Researcher: The target is the RNA polymerase sigma-70 region 2 domain-containing protein from Sorangium cellulosum: MQTRRRKTAAVPERSTPKHPAIRIPVERILAERRWIAARVASGGVPRRDREDVVQAVIVAAWMAVEADRYRPDPSIAPRRALLGWLFGIVWRKVGHHVNRAWVRREIPMADPWSARPS

The starting minibinder is: DRAFWRIASKLFKRGKRALRRYAERNGISERMFEDALEGILAILYSALKDVYEGVDEDISDEELEERMSRAFNRKFRELFEEAKEEFAEAQRQ

A model of the two together, with the target as the first chain:
Amino acid sequence: MQTRRRKTAAVPERSTPKHPAIRIPVERILAERRWIAARVASGGVPRRDREDVVQAVIVAAWMAVEADRYRPDPSIAPRRALLGWLFGIVWRKVGHHVNRAWVRREIPMADPWSARPS
Amino acid sequence: DRAFWRIASKLFKRGKRALRRYAERNGISERMFEDALEGILAILYSALKDVYEGVDEDISDEELEERMSRAFNRKFRELFEEAKEEFAEAQRQ
């Protein structure tokens, strides 16, 4: 730190995360489709909705790779790092789906609890 | 299996809440919070999976949860401290 100008705009923005971003082909994500589906099922997504949630995970993962957001820890075996990253995405998408299922009256047809008009 | 999901999800929710509280108190941007969480969860998955794969098939759900929780707490503490350092470095820019 040669200067005290860290508080000024003169210092280049530090945009280098802990690990470098890598680009993997979408085919690598698609190769894990069955693994993704099994995790979506384990999260309690009804069978009729699983295909949509799986697709949402794949799209989100692919978009994140294209945005240079895939930054696996190089000390972890490549597939293991990919699966851990995908699990986080699955977890988020399953959670979002469950919230939407409540709103859409998956069981009580006329009266979803979170969307109930008062 | 379902036990792994249930336990991992519970632990992930706890970790996300702790990281979010810290980020909110310290004015960390949503982008930085999301990036840190994404990285932390990926590493935690690997740690939890190691525990899950290393236990006897006869293990009770209670013992499995206890072992996964201990591994989670240990690893999350390390990752959380690293995230705090990264946040502080970014804010000095």
């Amino acid at each position: 730190m040669q200067t005290r100008r860290r508080k000024t705009a003169a210092v280049p923005e530090r945009s280098t995360p802990k690990h470098p971003a890598i680009r993997i082909p979408v085919e690598r994500i698609l190769a894990e489709r069955r693994w993704i589906a099994a995790r979506v099922a384990s999260g309690g997504v009804p069978r009729r909705d699983r295909e949509d949630v799986v697709q949402a995970v794949i799209v989100a993962a692919w978009m994140a790779v294209e945005a240079d957001r895939y930054r696996p820890d190089p000390s972890i075996a490549p597939r293991r790092a990919l699966l851990g990253w995908l699990f986080g995405i699955v977890w988020r998408k399953v959670g979002h789906h469950v919230n939407r299922a409540w709103v859409r009256r998956e069981i009580p047809m006329a009266d979803p609890w979170s969307a109930r008009p008062s | 299996d379902r036990a792994f999901w249930r336990i991992a999800s519970k632990l992930f929710k706890r970790g996300k809440r702790a990281l979010r509280r810290y980020a909110e108190r310290n004015g960390i941007s949503e982008r930085m919070f999301e990036d840190a969480l994404e990285g932390i969860l990926a590493i935690l998955y690997s740690a939890l999976k190691d525990v899950y794969e290393g236990v006897d098939e006869d293990i009770s759900d209670e013992e499995l949860e206890e072992r996964m929780s201990r591994a989670f707490n240990r690893k999350f503490r390390e990752l959380f401290e690293e995230a705090k350092e990264e946040f502080a470095e970014a804010q000095r820019q």

Modeller: Every structure and binding outcome here is computed rather than measured.

Researcher: Binder E53, in helix 2, forms a salt bridge with target R80. How would a binder carrying E53P fare?

Modeller: Likely far worse than the start, which remains the working design. No reliable pose emerges. Proline removes the charge and probably distorts the helix too.

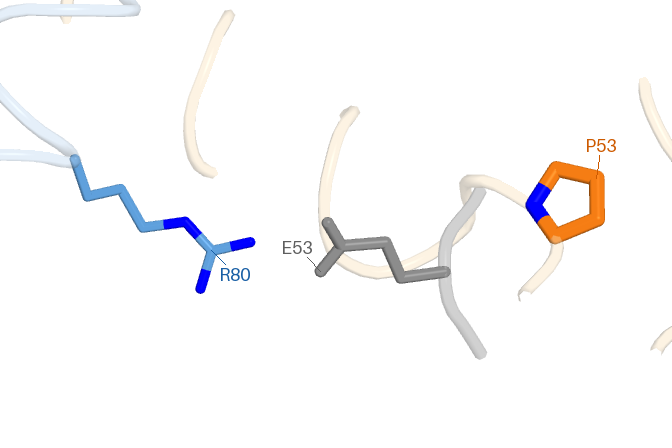
E53P laid onto the earlier pose, with the old side chain gray, the new one orange and target R80 blue. Throughout, dashed lines are the polar contacts of just the one model drawn; the text counts only contacts that most of the models share.

Researcher: E53A+E89N+Q93L changes that same glutamate, binder E89, which rests against target R14, and binder Q93, a loop residue without a steady partner. How does predicted affinity change?

Modeller: It falls sharply, and the binder cannot be placed with confidence. Losing the bridge to target R80 may contribute, but the three effects cannot be separated.

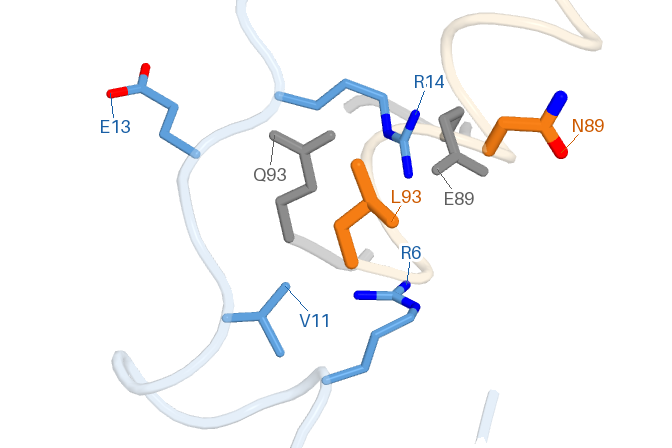
Q93L and E89N on the earlier pose, with target R6, V11, E13 and R14.

Researcher: Binder Q91, in helix 3, has no lasting target contact. Is it true that Q91L would impair recognition?

Modeller: Not true; predicted recognition stays steady. Leucine finds no partner either, and the substitution is not kept.

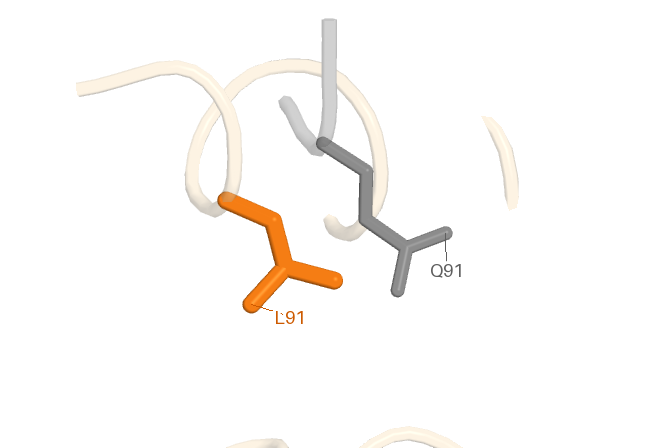
Q91L, with no target residue close enough to draw.

Researcher: Binder S9, in helix 1, hydrogen-bonds to target W91. Should S9E count as a gain-of-binding variant?

Modeller: No, it is predicted to lose binding heavily, with no dependable pose. Glutamate may be too long, and too costly to strip of water, for a site beside an indole ring.

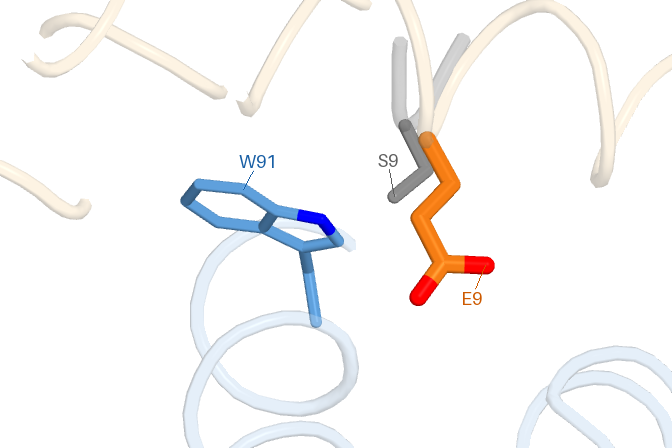
S9E on the earlier pose, with target W91.

Researcher: How would the binder fare with E53N, which puts a neutral amide in place of the acid paired with target R80?

Modeller: Likely worse than the working design. Asparagine makes no stable contact, suggesting that polarity cannot replace glutamate's charge and reach.

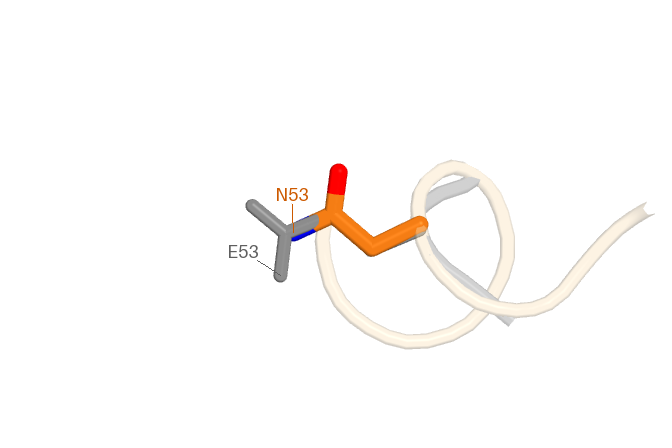
E53N, with the old binder laid onto the new pose.

Researcher: Binder D50, in helix 2, also bridges to target R80. What does D50Y do to predicted affinity?

Modeller: Predicted affinity falls. Tyrosine only grazes that arginine, and the bridge from binder E82 to target K18 disappears too. An aromatic ring seems a poor substitute for a negative charge here.

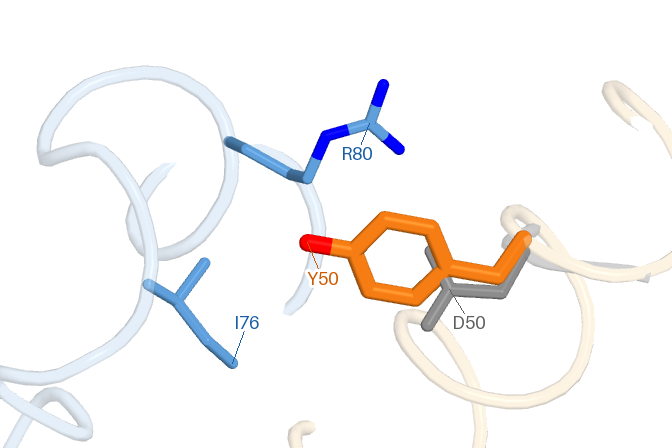
D50Y in the new pose, with target I76 and R80.

Researcher: Binder F4, in helix 1, lies against target F87. F4T would impair recognition: true?

Modeller: True, predicted recognition is severely impaired, and no convincing complex forms. Threonine probably cannot cover the target's ring as phenylalanine does, and it suits a helix less well.

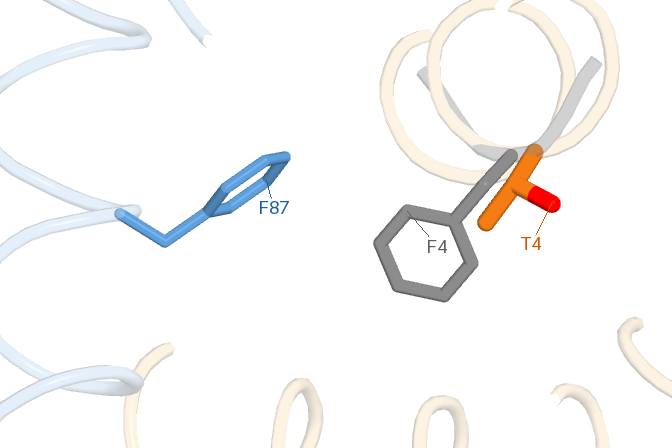
F4T on the earlier pose, with target F87.

Researcher: Binder E82, in helix 3, has that salt bridge to target K18. Does E82A gain binding?

Modeller: No, predicted binding is neutral, so the glutamate stays. Alanine hardly reaches the lysine, while binder Y45 gains contact with target R80. The bridge may be worth little, or the new contact may compensate.

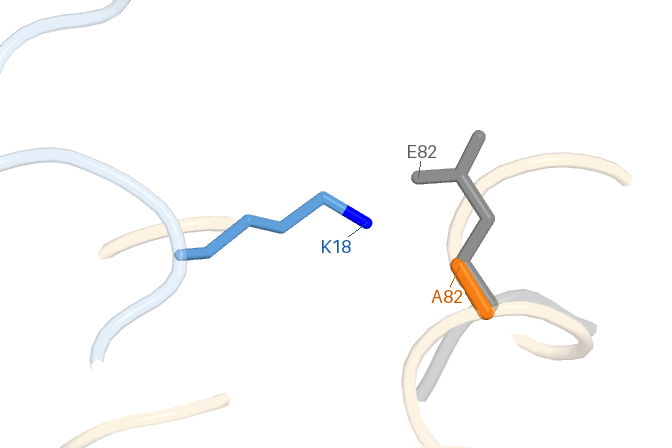
E82A with target K18.

Researcher: A turn along helix 3, binder E86 just brushes target K18. How would E86R fare?

Modeller: Likely better, and it joins the working design. Arginine settles against target K18, which sits in a loop. Its longer side chain may supply useful packing, though both residues are positive, so the contacts explain the gain only partly.

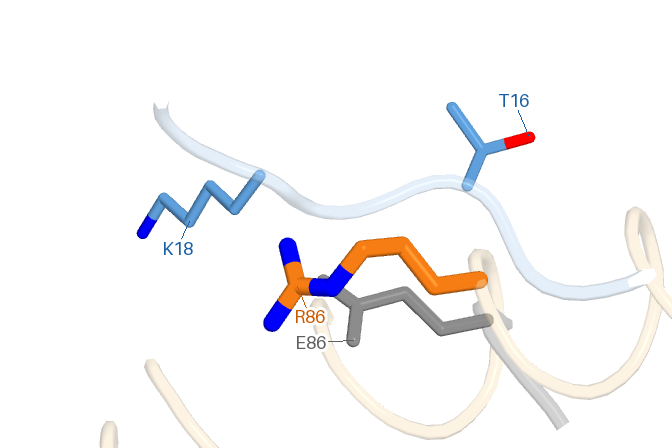
E86R with target T16 and K18.

Researcher: Binder E24, in helix 1, has no regular partner on the target. How does predicted affinity respond to adding E24D?

Modeller: It holds steady. Aspartate keeps the charge and likewise makes no lasting contact. It is not carried forward.

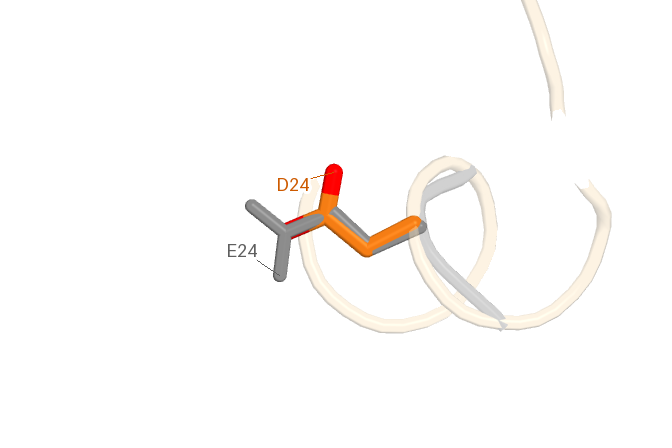
E24D, with the old binder laid onto the new pose.

Researcher: Binder W5, in helix 1, nestles among target S42, G43, F87, V90, W91 and V94. Is it true that W5F would impair recognition?

Modeller: True, modelled recognition suffers greatly, leaving no trustworthy pose. The smaller ring probably underfills this broad, largely nonpolar site.

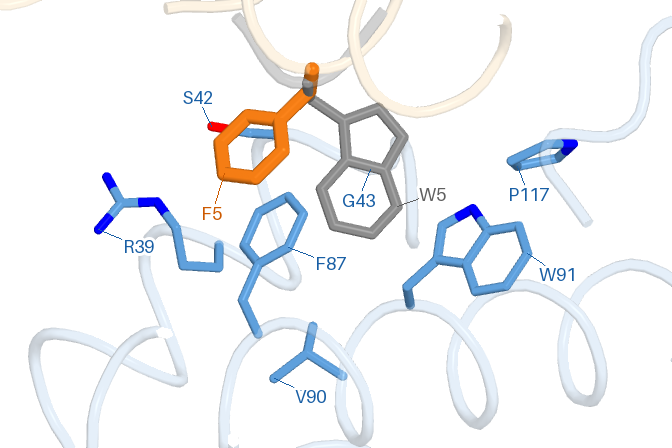
W5F on the earlier pose, with target residues including F87, V90 and W91.

Researcher: Binder R92, in the terminal loop, makes no steady target contact. Is R92G a gain-of-binding variant?

Modeller: No, binding is expected to be unchanged, and it is not kept. Glycine has no partner either. Binder E89 gains contact with target R14, to no evident benefit.

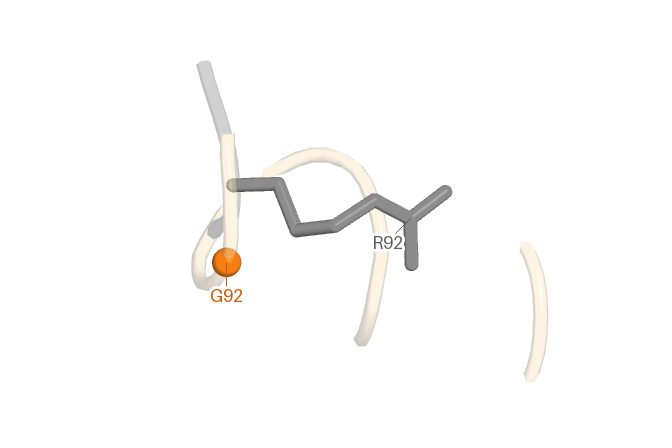
R92G, with the old binder laid onto the new pose.

Researcher: In helix 2, binder I43 skims target K18, D73 and I76; binder Y45 rests on target W35, L83, G84 and F87; and binder D50 pairs with target R80. How would I43N+Y45V+D50W fare?

Modeller: Likely far worse than the working design, with no credible placement. Losing both the tyrosine's packing and a salt bridge is a plausible cause, but this round isolates no single substitution.

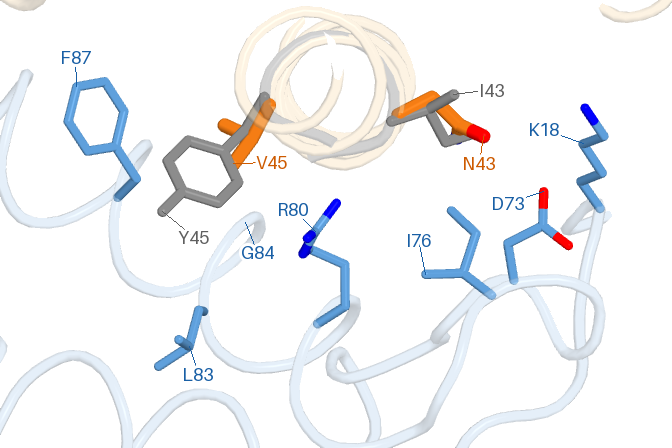
Y45V and I43N on the earlier pose, with target residues including D73, R80, L83 and F87.

Researcher: W5F+K16H+Q91L alters the nestled tryptophan, binder K16, which leans on target W91 from helix 1, and the unpartnered glutamine. What happens to predicted affinity?

Modeller: It falls steeply. Histidine still meets target W91, but phenylalanine does not, though it keeps the tryptophan's other partners and adds target R39. Binder K13 leaves target W91, and binder E82 loses its bridge, while binder D35 gains one to target R69. Given its effect alone, W5F could account for the fall.

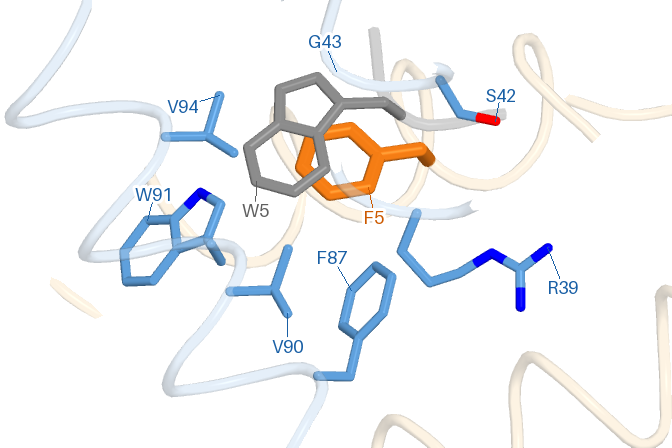
W5F with target R39, S42, G43, F87, V90, W91 and V94.

Researcher: Binder R17, in helix 1, has no steady contact; binder E38, in helix 2, lies against target W85 and hydrogen-bonds to it; and binder I43 skims target K18, D73 and I76. R17K+E38S+I43N would impair recognition: true?

Modeller: Not true; predicted recognition improves, and all three enter the working design. Lysine stays unpartnered, serine keeps the hydrogen bond without the packing, and asparagine adds a hydrogen bond to target D73. An amide may suit that loop aspartate better than a hydrocarbon does, but the credit belongs to the set.

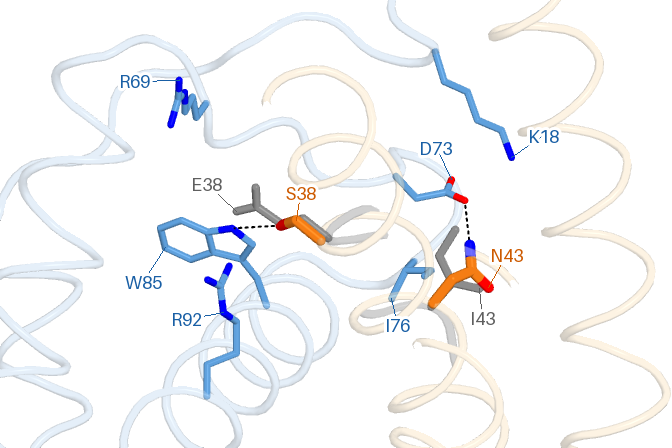
E38S and I43N with target residues including D73, I76 and W85.

Researcher: In the working design, binder D1, at the chain's start, bridges to target R39, binder K16 leans on target W91, and binder Q93 is free. Does D1S+K16M+Q93R gain binding?

Modeller: No, a large loss is predicted. Serine and arginine find no steady partners, methionine meets target N99 instead, and the pose shifts. Binder S9 and S38 lose their hydrogen bonds to target W91 and W85, and binder S46 loses its backbone hydrogen bond with target R80. The old aspartate, lysine or both may help hold the binder in register.

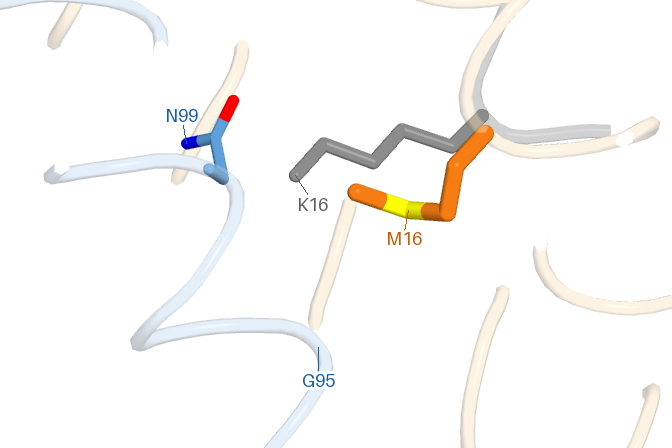
K16M in the new pose, with target G95 and N99.

Researcher: Binder F12, in helix 1, touches target F87 and W91, while binder E82 bridges to target K18 and binder R86 lies against it. How would F12N+E82M+R86F fare?

Modeller: Likely far worse, with no reliable pose. Since E82A is tolerated, losing the aromatic ring or the arginine is the likelier cause, though neither is isolated.

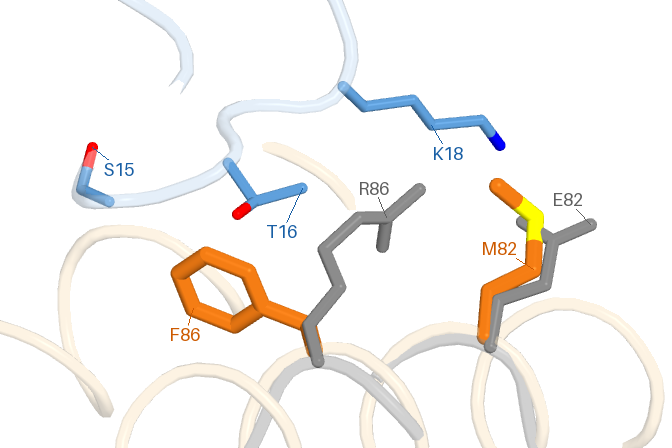
R86F and E82M on the earlier pose, with target S15, T16 and K18.

Researcher: Binder Q91 still lacks a target partner. How does Q91L change predicted affinity in this working design?

Modeller: Predicted affinity holds steady. Leucine again engages nothing consistently, so the glutamine stays.

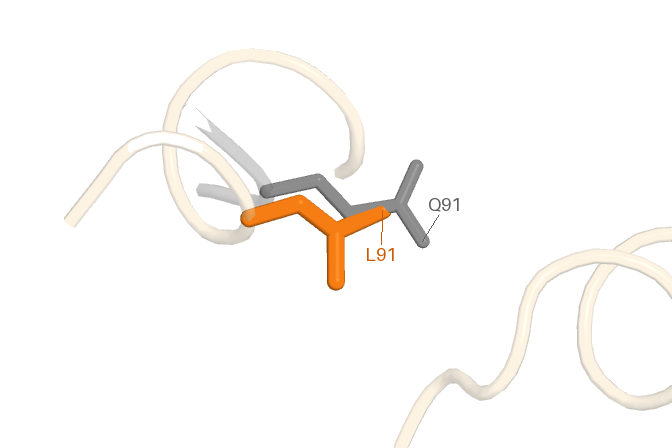
Q91L, with no target residue near enough to show.

Researcher: D1W+R2M+W5T replaces the aspartate paired with target R39, binder R2, which rests on target S42, and the nestled tryptophan. Is it true that recognition would be impaired?

Modeller: True, and severely in the prediction, which gives no dependable complex. Threonine probably leaves the tryptophan's site largely empty, although the other two substitutions may add to the loss.

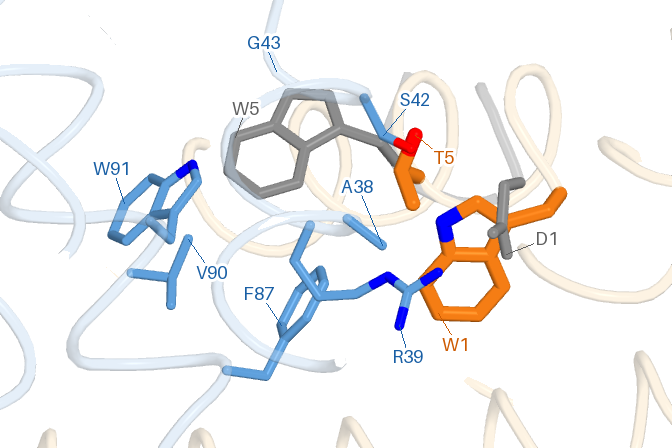
W5T and D1W on the earlier pose, with target residues including R39, S42, F87 and W91.

Researcher: Which design is best overall?

Modeller: The one carrying R17K+E38S+I43N+E86R, predicted to bind far better than the start, with a confidently modelled interface: DRAFWRIASKLFKRGKKALRRYAERNGISERMFEDALSGILANLYSALKDVYEGVDEDISDEELEERMSRAFNRKFRELFEEAKERFAEAQRQ

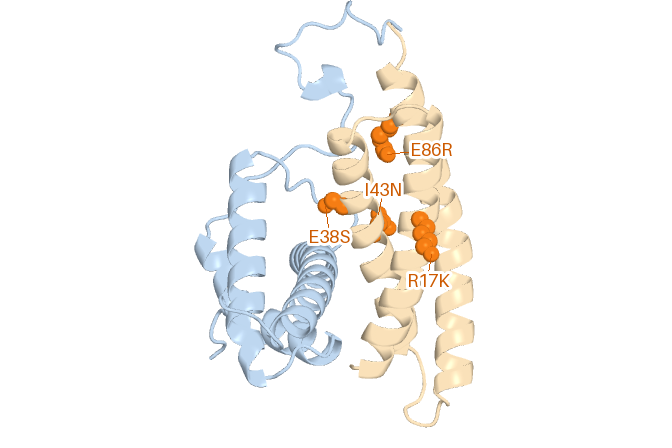
The final complex, with the target pale blue, the binder pale orange and the changed side chains as orange spheres.

Researcher: What does this target want from a binder?

Modeller: The predictions favor aromatic side chains on helix 1 against target F87 and W91. That means tryptophan at binder position 5, where even phenylalanine falls short, and phenylalanine at 4 and probably 12. Beside them, position 9 prefers a small hydrogen-bonding serine to glutamate.

On helix 2, they favor acids at binder positions 50 and 53, both facing target R80. Binder Y45 supplies broad packing, and binder S38 and N43 hydrogen-bond to target W85 and D73, though the evidence for these, as for binder D1 and K16, comes only from combined substitutions. On helix 3, arginine is favored over glutamate at 86, even beside target K18.

They argue against shrinking the aromatics, neutralizing either acid facing target R80, or putting proline at binder position 53. The single substitutions at binder positions 24, 82, 91 and 92 make little predicted difference.